Scientist: The target is a cupin domain-containing protein from a Vulcanimicrobiota bacterium, possibly just one domain of it: MKHEFREDAFRWDGIEPSGYETGRQDVQGEGHRGVTRHIISGANGEPAAFSVRYFEVAPGGFTRLERHEHIHSVTVLRGRGHAIVGEDVHTIRAFDHIYVSPRTLHQFVNDSTEPLGFLCVVDALRDRPEPATSADIDSLQQNEVTAGHFRL

The starting binder is a nanobody, numbered sequentially along its chain: QVQLQESGGGLEQPGGSLRLSCATSGVLSRFSLIGWYRQAPGKQRELVATFNSSGTTSYADFVEGRFTISRDNAKNTVYLQMNGLRPEDTAVYYCHAEKVDVRLLKDLDYWGQGTQVTVSS

Here is the predicted structure of the unmutated complex.
């Protein structure tokens, strides 16, 4: 099965947003802002050990600061921003790749004026993410590398 | 509370230049975002330019290379150098910042009172 890519919309035909709060909430305090998720493969009973998702983060938006056992293999397709991975901050732009290891705290942040979009490959069967704890947040705030870079 | 104070607005002719300043009461590297919005009469407020905490800059498309955002960390001040001014740049320009409040576990927005820029037609 082929899903035609529509460059002007930056979307794949037949693939609709799903599951990640739909990106309709623009309310601070929800742990994320302006995020949509698009399941490219793995949503329709395709036999695979993995799922391929496209995430798009609106300007000024961010994914939830969280950790989990399953890994992320992330490839940026458009835009720029930065990623928190553990105690590191990485500037990211189109075609950069980010690996998120098990239990590593992470967040993708779009501090630009254009959409940030990335493919994310994960295990098909996977654990539920855990939001950052108060202790995690305090640690990031006390670390000069990460202070100012995470969003809540 | 973070305080933001704009200055540097005024009247200018087409093709002219102005430099806007935003003095902050906070440390610039601790803001998640800081920058400039503008609002013309009868229009919605729109983003002009921002920094992130690392000093990476972003600009709206309509800027077309005419404006430059910069900062002075020692003075906790952000600037907008506006060159090639056009009548459509006439607006109130606002300094805007976002900063995480770790006790409230959320980002808070801060706005200045604005500075008027008028470009004669």
């Amino acid at each position: 099965m082929k899903h035609e890519f529509r460059e002007d919309a930056f979307r794949w035909d037949g693939i609709e947003p799903s599951g990640y709060e739909t990106g309709r909430q623009d309310v601070q305090g929800e742990g994320h802002r302006g995020v949509t998720r698009h399941i490219i493969s793995g949503a329709n009973g395709e036999p695979a050990a993995f799922s391929v998702r496209y995430f798009e983060v609106a300007p000024g938006g961010f994914t939830r600061l969280e950790r989990h056992e399953h890994i992320h293999s992330v490839t940026v397709l458009r835009g720029r921003g930065h990623a928190i991975v553990g105690e590191d901050v990485h500037t990211i732009r189109a075609f950069d790749h980010i690996y998120v290891s098990p239990r590593t705290l992470h967040q993708f942040v779009n501090d630009s004026t254009e959409p940030l979009g990335f493919l994310c490959v994960v295990d098909a069967l996977r654990d539920r993410p855990e939001p950052a704890t108060s202790a995690d947040i305090d640690s990031l705030q006390q670390n000069e590398v990460t202070a100012g870079h995470f969003r809540l | 509370q973070v305080q933001l104070q704009e200055s540097g607005g005024g009247l200018e002719q087409p093709g002219g230049s102005l430099r806007l300043s935003c003095a902050t009461s906070g440390v610039l590297s601790r803001f998640s975002l800081i920058g400039w919005y503008r609002q013309a009469p009868g229009k919605q407020r729109e983003l002009v330019a921002t920094f992130n905490s690392s000093g990476t800059t972003s600009y709206a498309d309509f800027v077309e290379g005419r404006f430059t955002i910069s900062r002075d960390n020692a003075k906790n001040t952000v600037y907008l150098q506006m060159n090639g001014l056009r009548p459509e740049d006439t607006a109130v320009y606002y300094c805007h910042a976002e900063k995480v409040d770790v006790r409230l576990l959320k980002d808070l927005d801060y706005w200045g009172q604005g500075t008027q820029v008028t470009v004669s037609s």

Where does it sit?

Colleague: On target loops that include R33, D111 to T113 and G148 to L152, next to strand residues R80 and H82 and helix residues I137 and Q141. Every structure and binding outcome here is computed, not measured. Each variant is compared with the baseline, the best design so far.

Scientist: How does L108F affect the binder's recognition of the target?

Colleague: Predicted recognition suffers. L108, in CDR3, only grazes target Q28, so lost contacts hardly explain it. The variant has no reliable pose, which leaves its new contacts unknown.

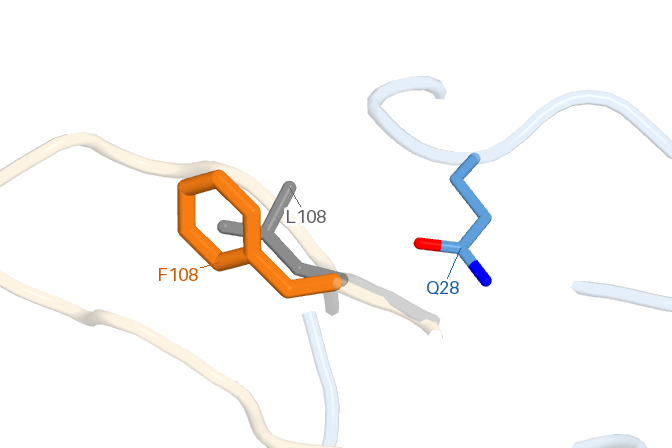
L108F near target Q28, overlaid on the earlier pose, with the old side chain gray, the new one orange and target residues blue. Dashes in these pictures mark polar contacts in a single prediction; the discussion ignores those that don't recur across predictions.

Scientist: Is binding gained or reduced with D107E/L108S?

Colleague: Reduced, in the prediction. D107 in CDR3 packs against target R151 and forms a salt bridge with it. Glutamate keeps the charge but may reach too far. With an uncertain pose and L108 also changed, neither mutation can be singled out.

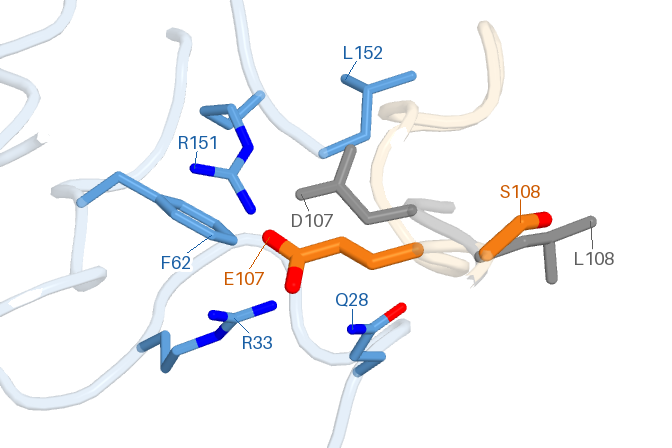
D107E/L108S overlaid on the earlier pose, near target Q28, R151 and L152.

Scientist: Is binding impaired by R30K/L33N?

Colleague: Yes, it's predicted to be impaired. In CDR1, R30 pairs with target E144, hydrogen-bonds to the Q141 backbone and rests on A147, while L33 lies against target D111. Lysine has fewer hydrogen-bond donors and asparagine is less hydrophobic, but no dependable pose shows which matters.

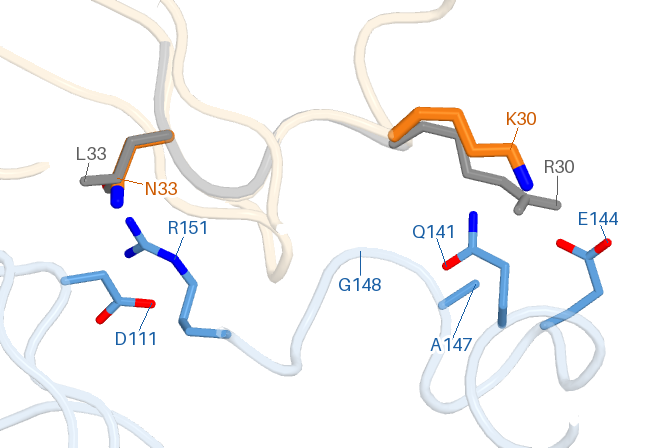
R30K/L33N overlaid on the earlier pose, near target D111, Q141 and E144.

Scientist: Would E98Y help or hurt the interaction?

Colleague: It's expected to hurt. E98 in CDR3 forms salt bridges with target R33 and R151. Tyrosine removes the charge and adds a large ring that may not fit there, though its placement is unresolved.

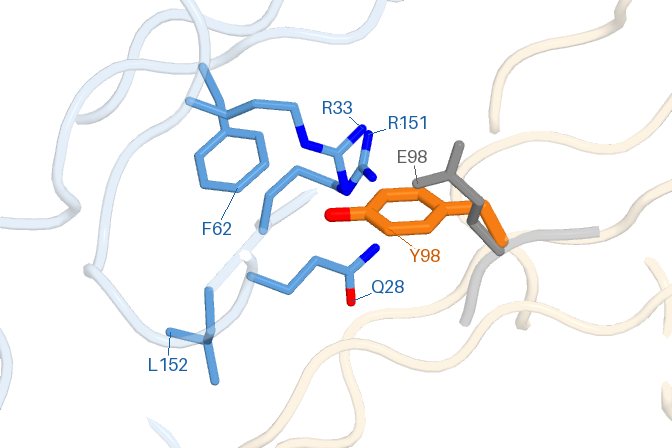
E98Y overlaid on the earlier pose, near target R33 and R151.

Scientist: Could you help me understand what S58H/L105V does to recognition?

Colleague: Modelled recognition suffers. S58 in CDR2 hydrogen-bonds to target R80 and sits against S112, while L105 in CDR3 touches target I137. Histidine might crowd its site, or valine fall short of I137; the pose is too uncertain to tell.

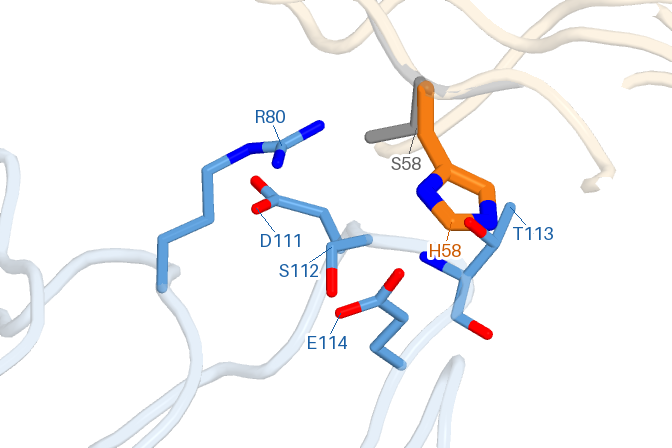
S58H overlaid on the earlier pose, near target R80 and S112.

Scientist: Does R30K/L108K gain or lose binding?

Colleague: It loses predicted binding, with no clear pose. R30's links to target Q141 and E144 are again at stake. But every variant changing L108 has fared worse too, so I can't blame R30K alone.

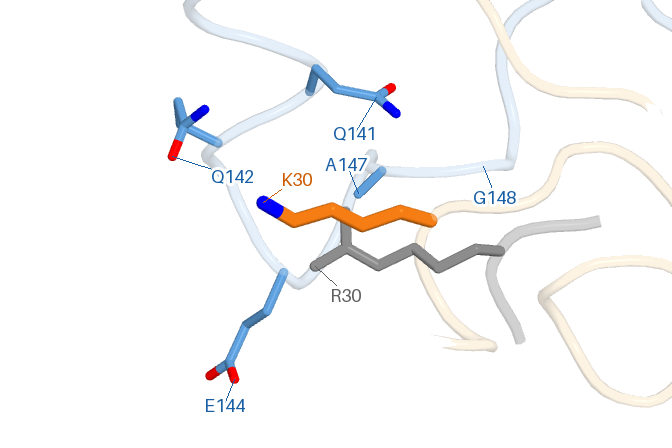
R30K near target Q141, E144 and A147.

Scientist: Does Y59F/V102F impair binding?

Colleague: Yes, by the prediction. Y59 in CDR2 bonds to target T113 through its backbone, which phenylalanine could still do. V102 in CDR3 nestles against target I137 and Q141, where a ring may be too bulky. That's an inference, since the mutations come together and the model can't place the variant firmly.

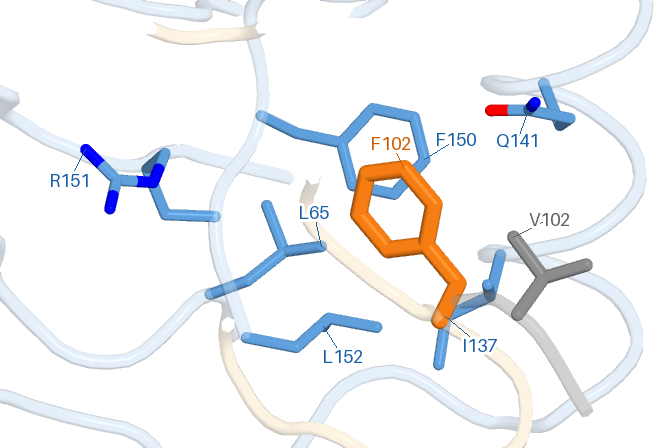
V102F overlaid on the earlier pose, near target I137, Q141 and F150.

Scientist: Would D109Y help or hurt?

Colleague: Hurt, according to the model. D109 in CDR3 hydrogen-bonds to target Q28. A small acid plausibly suits this arginine-bearing patch better than a bulky ring, although no trustworthy pose confirms it.

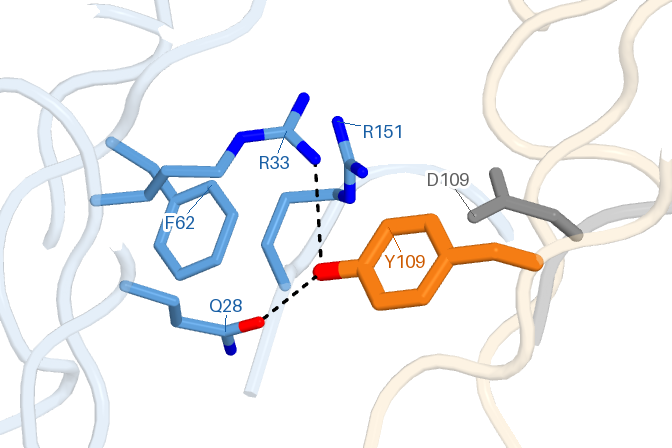
D109Y near target Q28, R33 and R151.

Scientist: What happens to recognition with S32H?

Colleague: It's predicted to suffer. S32 in CDR1 lies against target R151, perhaps leaving little room for histidine. Where the ring would go remains unclear.

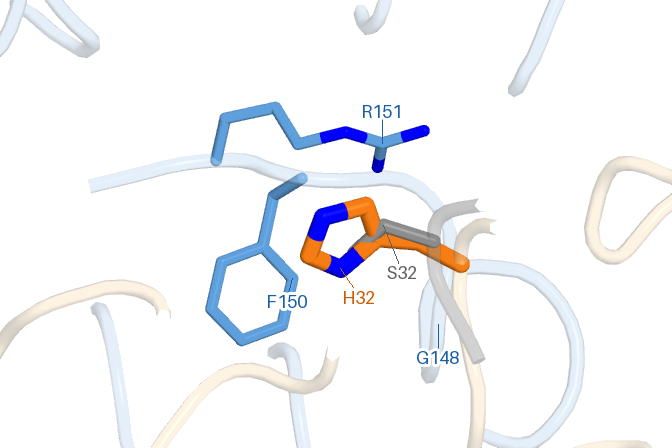
S32H near target G148, F150 and R151.

Scientist: Is binding gained or reduced with D107I?

Colleague: Computed binding is reduced, and the pose is uncertain. Isoleucine can't keep aspartate's salt bridge to target R151, and its branched, nonpolar side chain may fit poorly there.

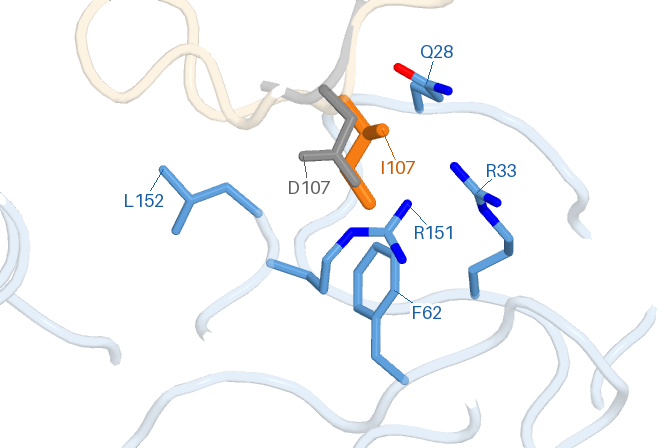
D107I overlaid on the earlier pose, near target R33, R151 and L152.

Scientist: Is binding impaired by V102Q?

Colleague: Yes, in the model. Glutamine is longer and more polar than the valine touching target I137 and Q141. Neither it nor the phenylalanine variant settles into a credible pose, suggesting this spot prefers something compact and hydrophobic.

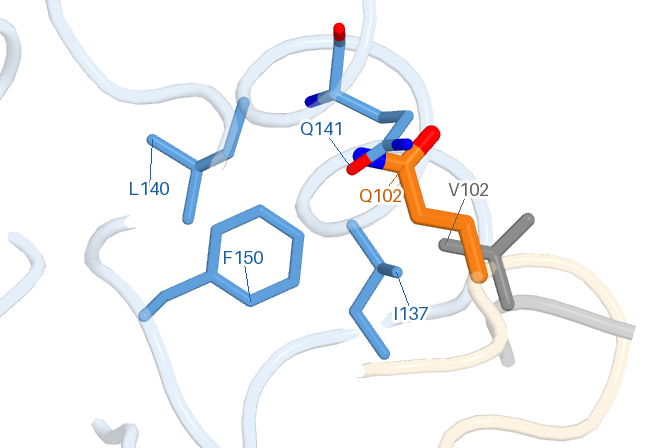
V102Q overlaid on the earlier pose, near target I137 and Q141.

Scientist: Would R30G/S53D help or hurt the interaction?

Colleague: The prediction says hurt. Glycine removes R30's side chain altogether. S53 in CDR2 hydrogen-bonds to target H149 and the G148 backbone, and aspartate can't donate as a hydroxyl does. Either could matter, and the resulting contacts are unknown.

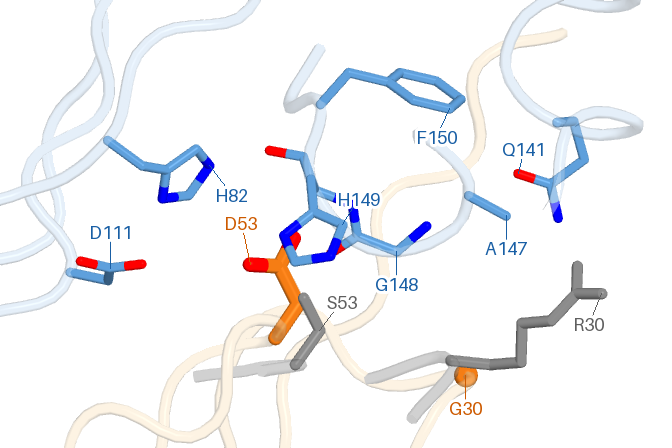
R30G/S53D overlaid on the earlier pose, near target Q141, G148 and H149.

Scientist: How does T56D/Y59L affect recognition?

Colleague: Predicted recognition improves, so this becomes the baseline. CDR2 position 56 has no lasting target contact before or after, and L59 keeps tyrosine's backbone bond to target T113. The changes lie elsewhere: S58 gains hydrogen bonds to T113, and V102 reaches target F150. D107 stops packing on R151, and R30 loses its bonds to Q141 and E144, so those seem dispensable. The binder may settle differently, but neither mutation can take sole credit.

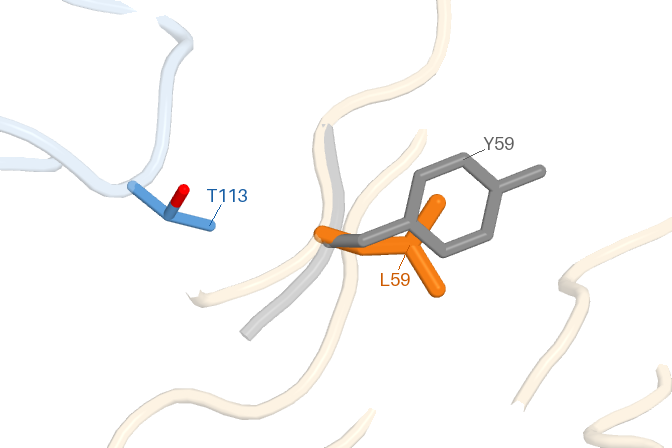
Y59L beside target T113.

Scientist: Is binding gained or reduced with E98L?

Colleague: Gained, in the prediction, and the mutation is carried forward. Leucine gives up the salt bridges to target R33 and R151 and only brushes those residues. Binder S32 trades packing on R151 for a backbone hydrogen bond to it, D107 trades its R151 salt bridge for packing, and framework L47 meets target P59. Perhaps leucine avoids the cost of stripping water from a charge, without tyrosine's bulk.

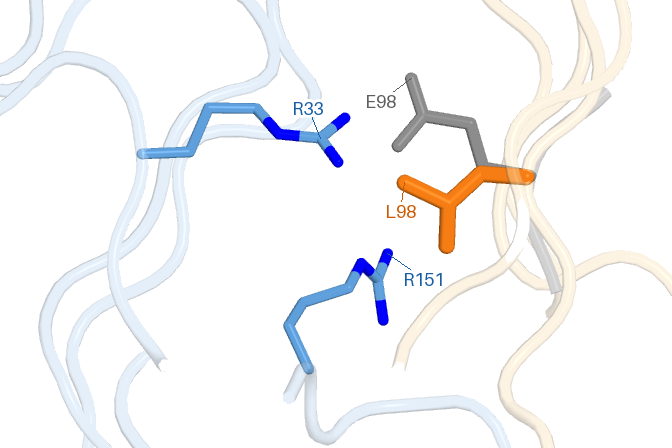
E98L beside target R33 and R151.

Scientist: Is binding impaired by S58D/V100N?

Colleague: Yes, modelled binding is impaired. D58 gains a salt bridge to target R80 and keeps the hydrogen bonds to T113. But in CDR3, N100 scarcely reaches target F150 and L152, which valine packs against, and binder T50 loses its bond to the target D111 backbone. Lost hydrophobic packing may outweigh the new charge pair, though the mutations aren't separated.

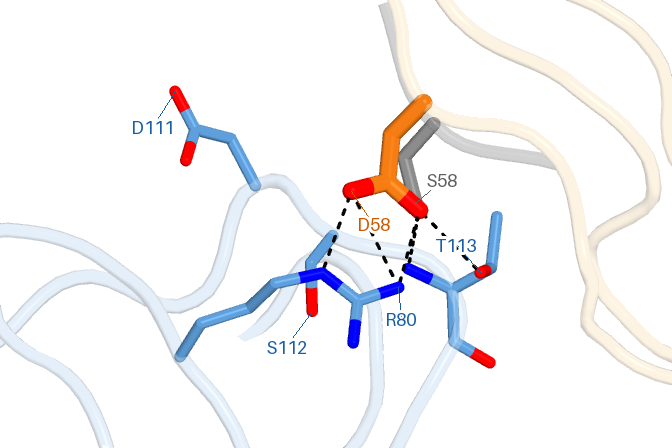
S58D near target R80, S112 and T113.

Scientist: Would N52D/S53D help or hurt?

Colleague: It's predicted to hurt badly, leaving no convincing pose. N52 in CDR2 hydrogen-bonds to target D111, and S53 to the G148 backbone. Aspartates would remove those donors and put negative charge beside D111, so repulsion is a plausible cause.

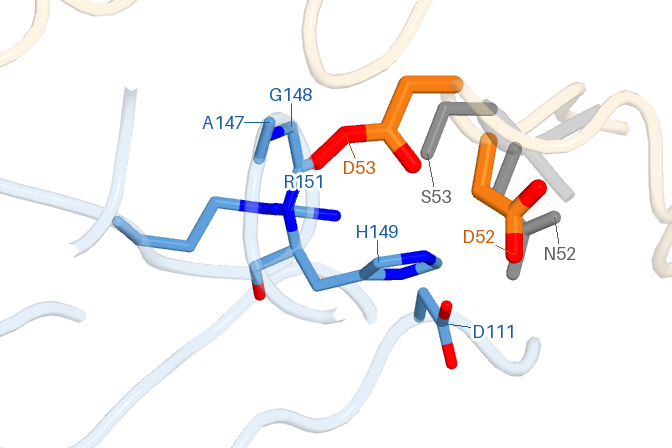
N52D/S53D near target D111, G148 and H149.

Scientist: What does D107S do to recognition?

Colleague: Computed recognition improves, making this the baseline. Aspartate, already without its salt bridge, packs on target R151 and L152 and bonds to the L152 backbone. Serine drops the packing, keeps that bond and adds a backbone-to-backbone one, while binder S53 stops packing on target G148. A small polar residue may let the backbones approach. That would fit the poorer glutamate and isoleucine variants, although they start from a different baseline.

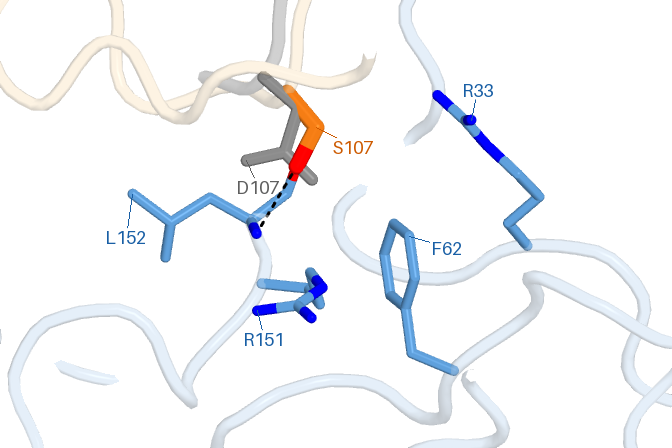
D107S near target R151 and L152.

Scientist: Is binding gained or reduced with N52P/S54V?

Colleague: Predicted binding is gained, and both mutations stay. Proline loses asparagine's hydrogen bond to target D111 but still rests against it, and binder S53 now bonds to D111. S32 takes over from S53 at the target G148 backbone, and L47 leaves P59. In place of serine's hydrogen bond to target H149, V54 packs against H82, T91 and H149. Valine may fill that patch while proline stiffens CDR2, but their shares are unknown.

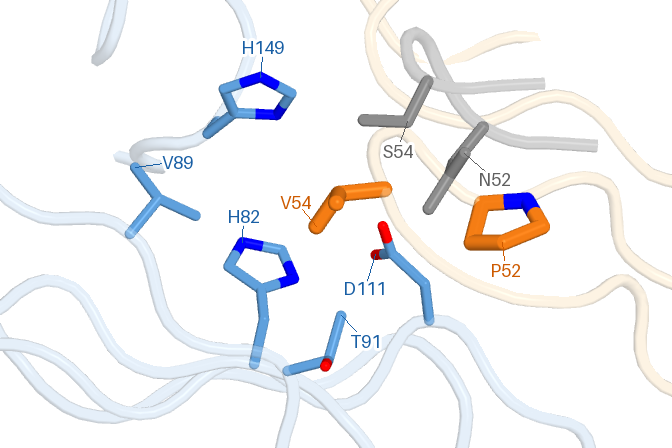
N52P/S54V near target H82, T91, D111 and H149.

Scientist: Which design is best overall?

Colleague: The one carrying N52P/S54V/T56D/Y59L/E98L/D107S, with a confidently modelled interface and far better predicted binding than the start: QVQLQESGGGLEQPGGSLRLSCATSGVLSRFSLIGWYRQAPGKQRELVATFPSVGDTSLADFVEGRFTISRDNAKNTVYLQMNGLRPEDTAVYYCHALKVDVRLLKSLDYWGQGTQVTVSS

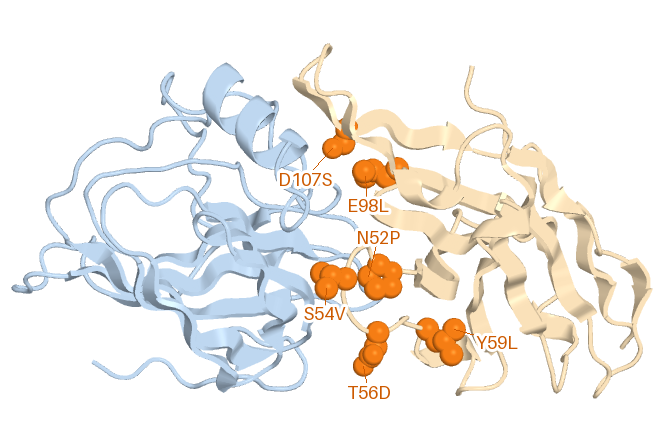
The final complex, with the target pale blue, the binder pale orange and side chains that differ from the start as orange spheres.

Scientist: So what does this target want from a binder?

Colleague: The predictions favor small hydrogen-bonding residues along its loops: binder S32 at target G148, T50 and S53 at D111, S58 at R80 and T113, and S107 at the L152 backbone. Position 59 bonds to T113 through its backbone and needs no ring. They also favor compact hydrophobic residues: P52 against D111, V54 against H82, T91 and H149, V100 against F150 and L152, and V102 against I137 and F150. D109, which ends up paired with target R33, is worth keeping, while leucine does better than glutamate at 98.

They disfavor rings at 32, 98, 108 and 109, isoleucine at 107 and glutamine at 102. On evidence from paired mutations, they also argue against acids at 52 and 53 and a polar residue at 100. Close fit and hydrogen bonding appear to count for more here than added salt bridges.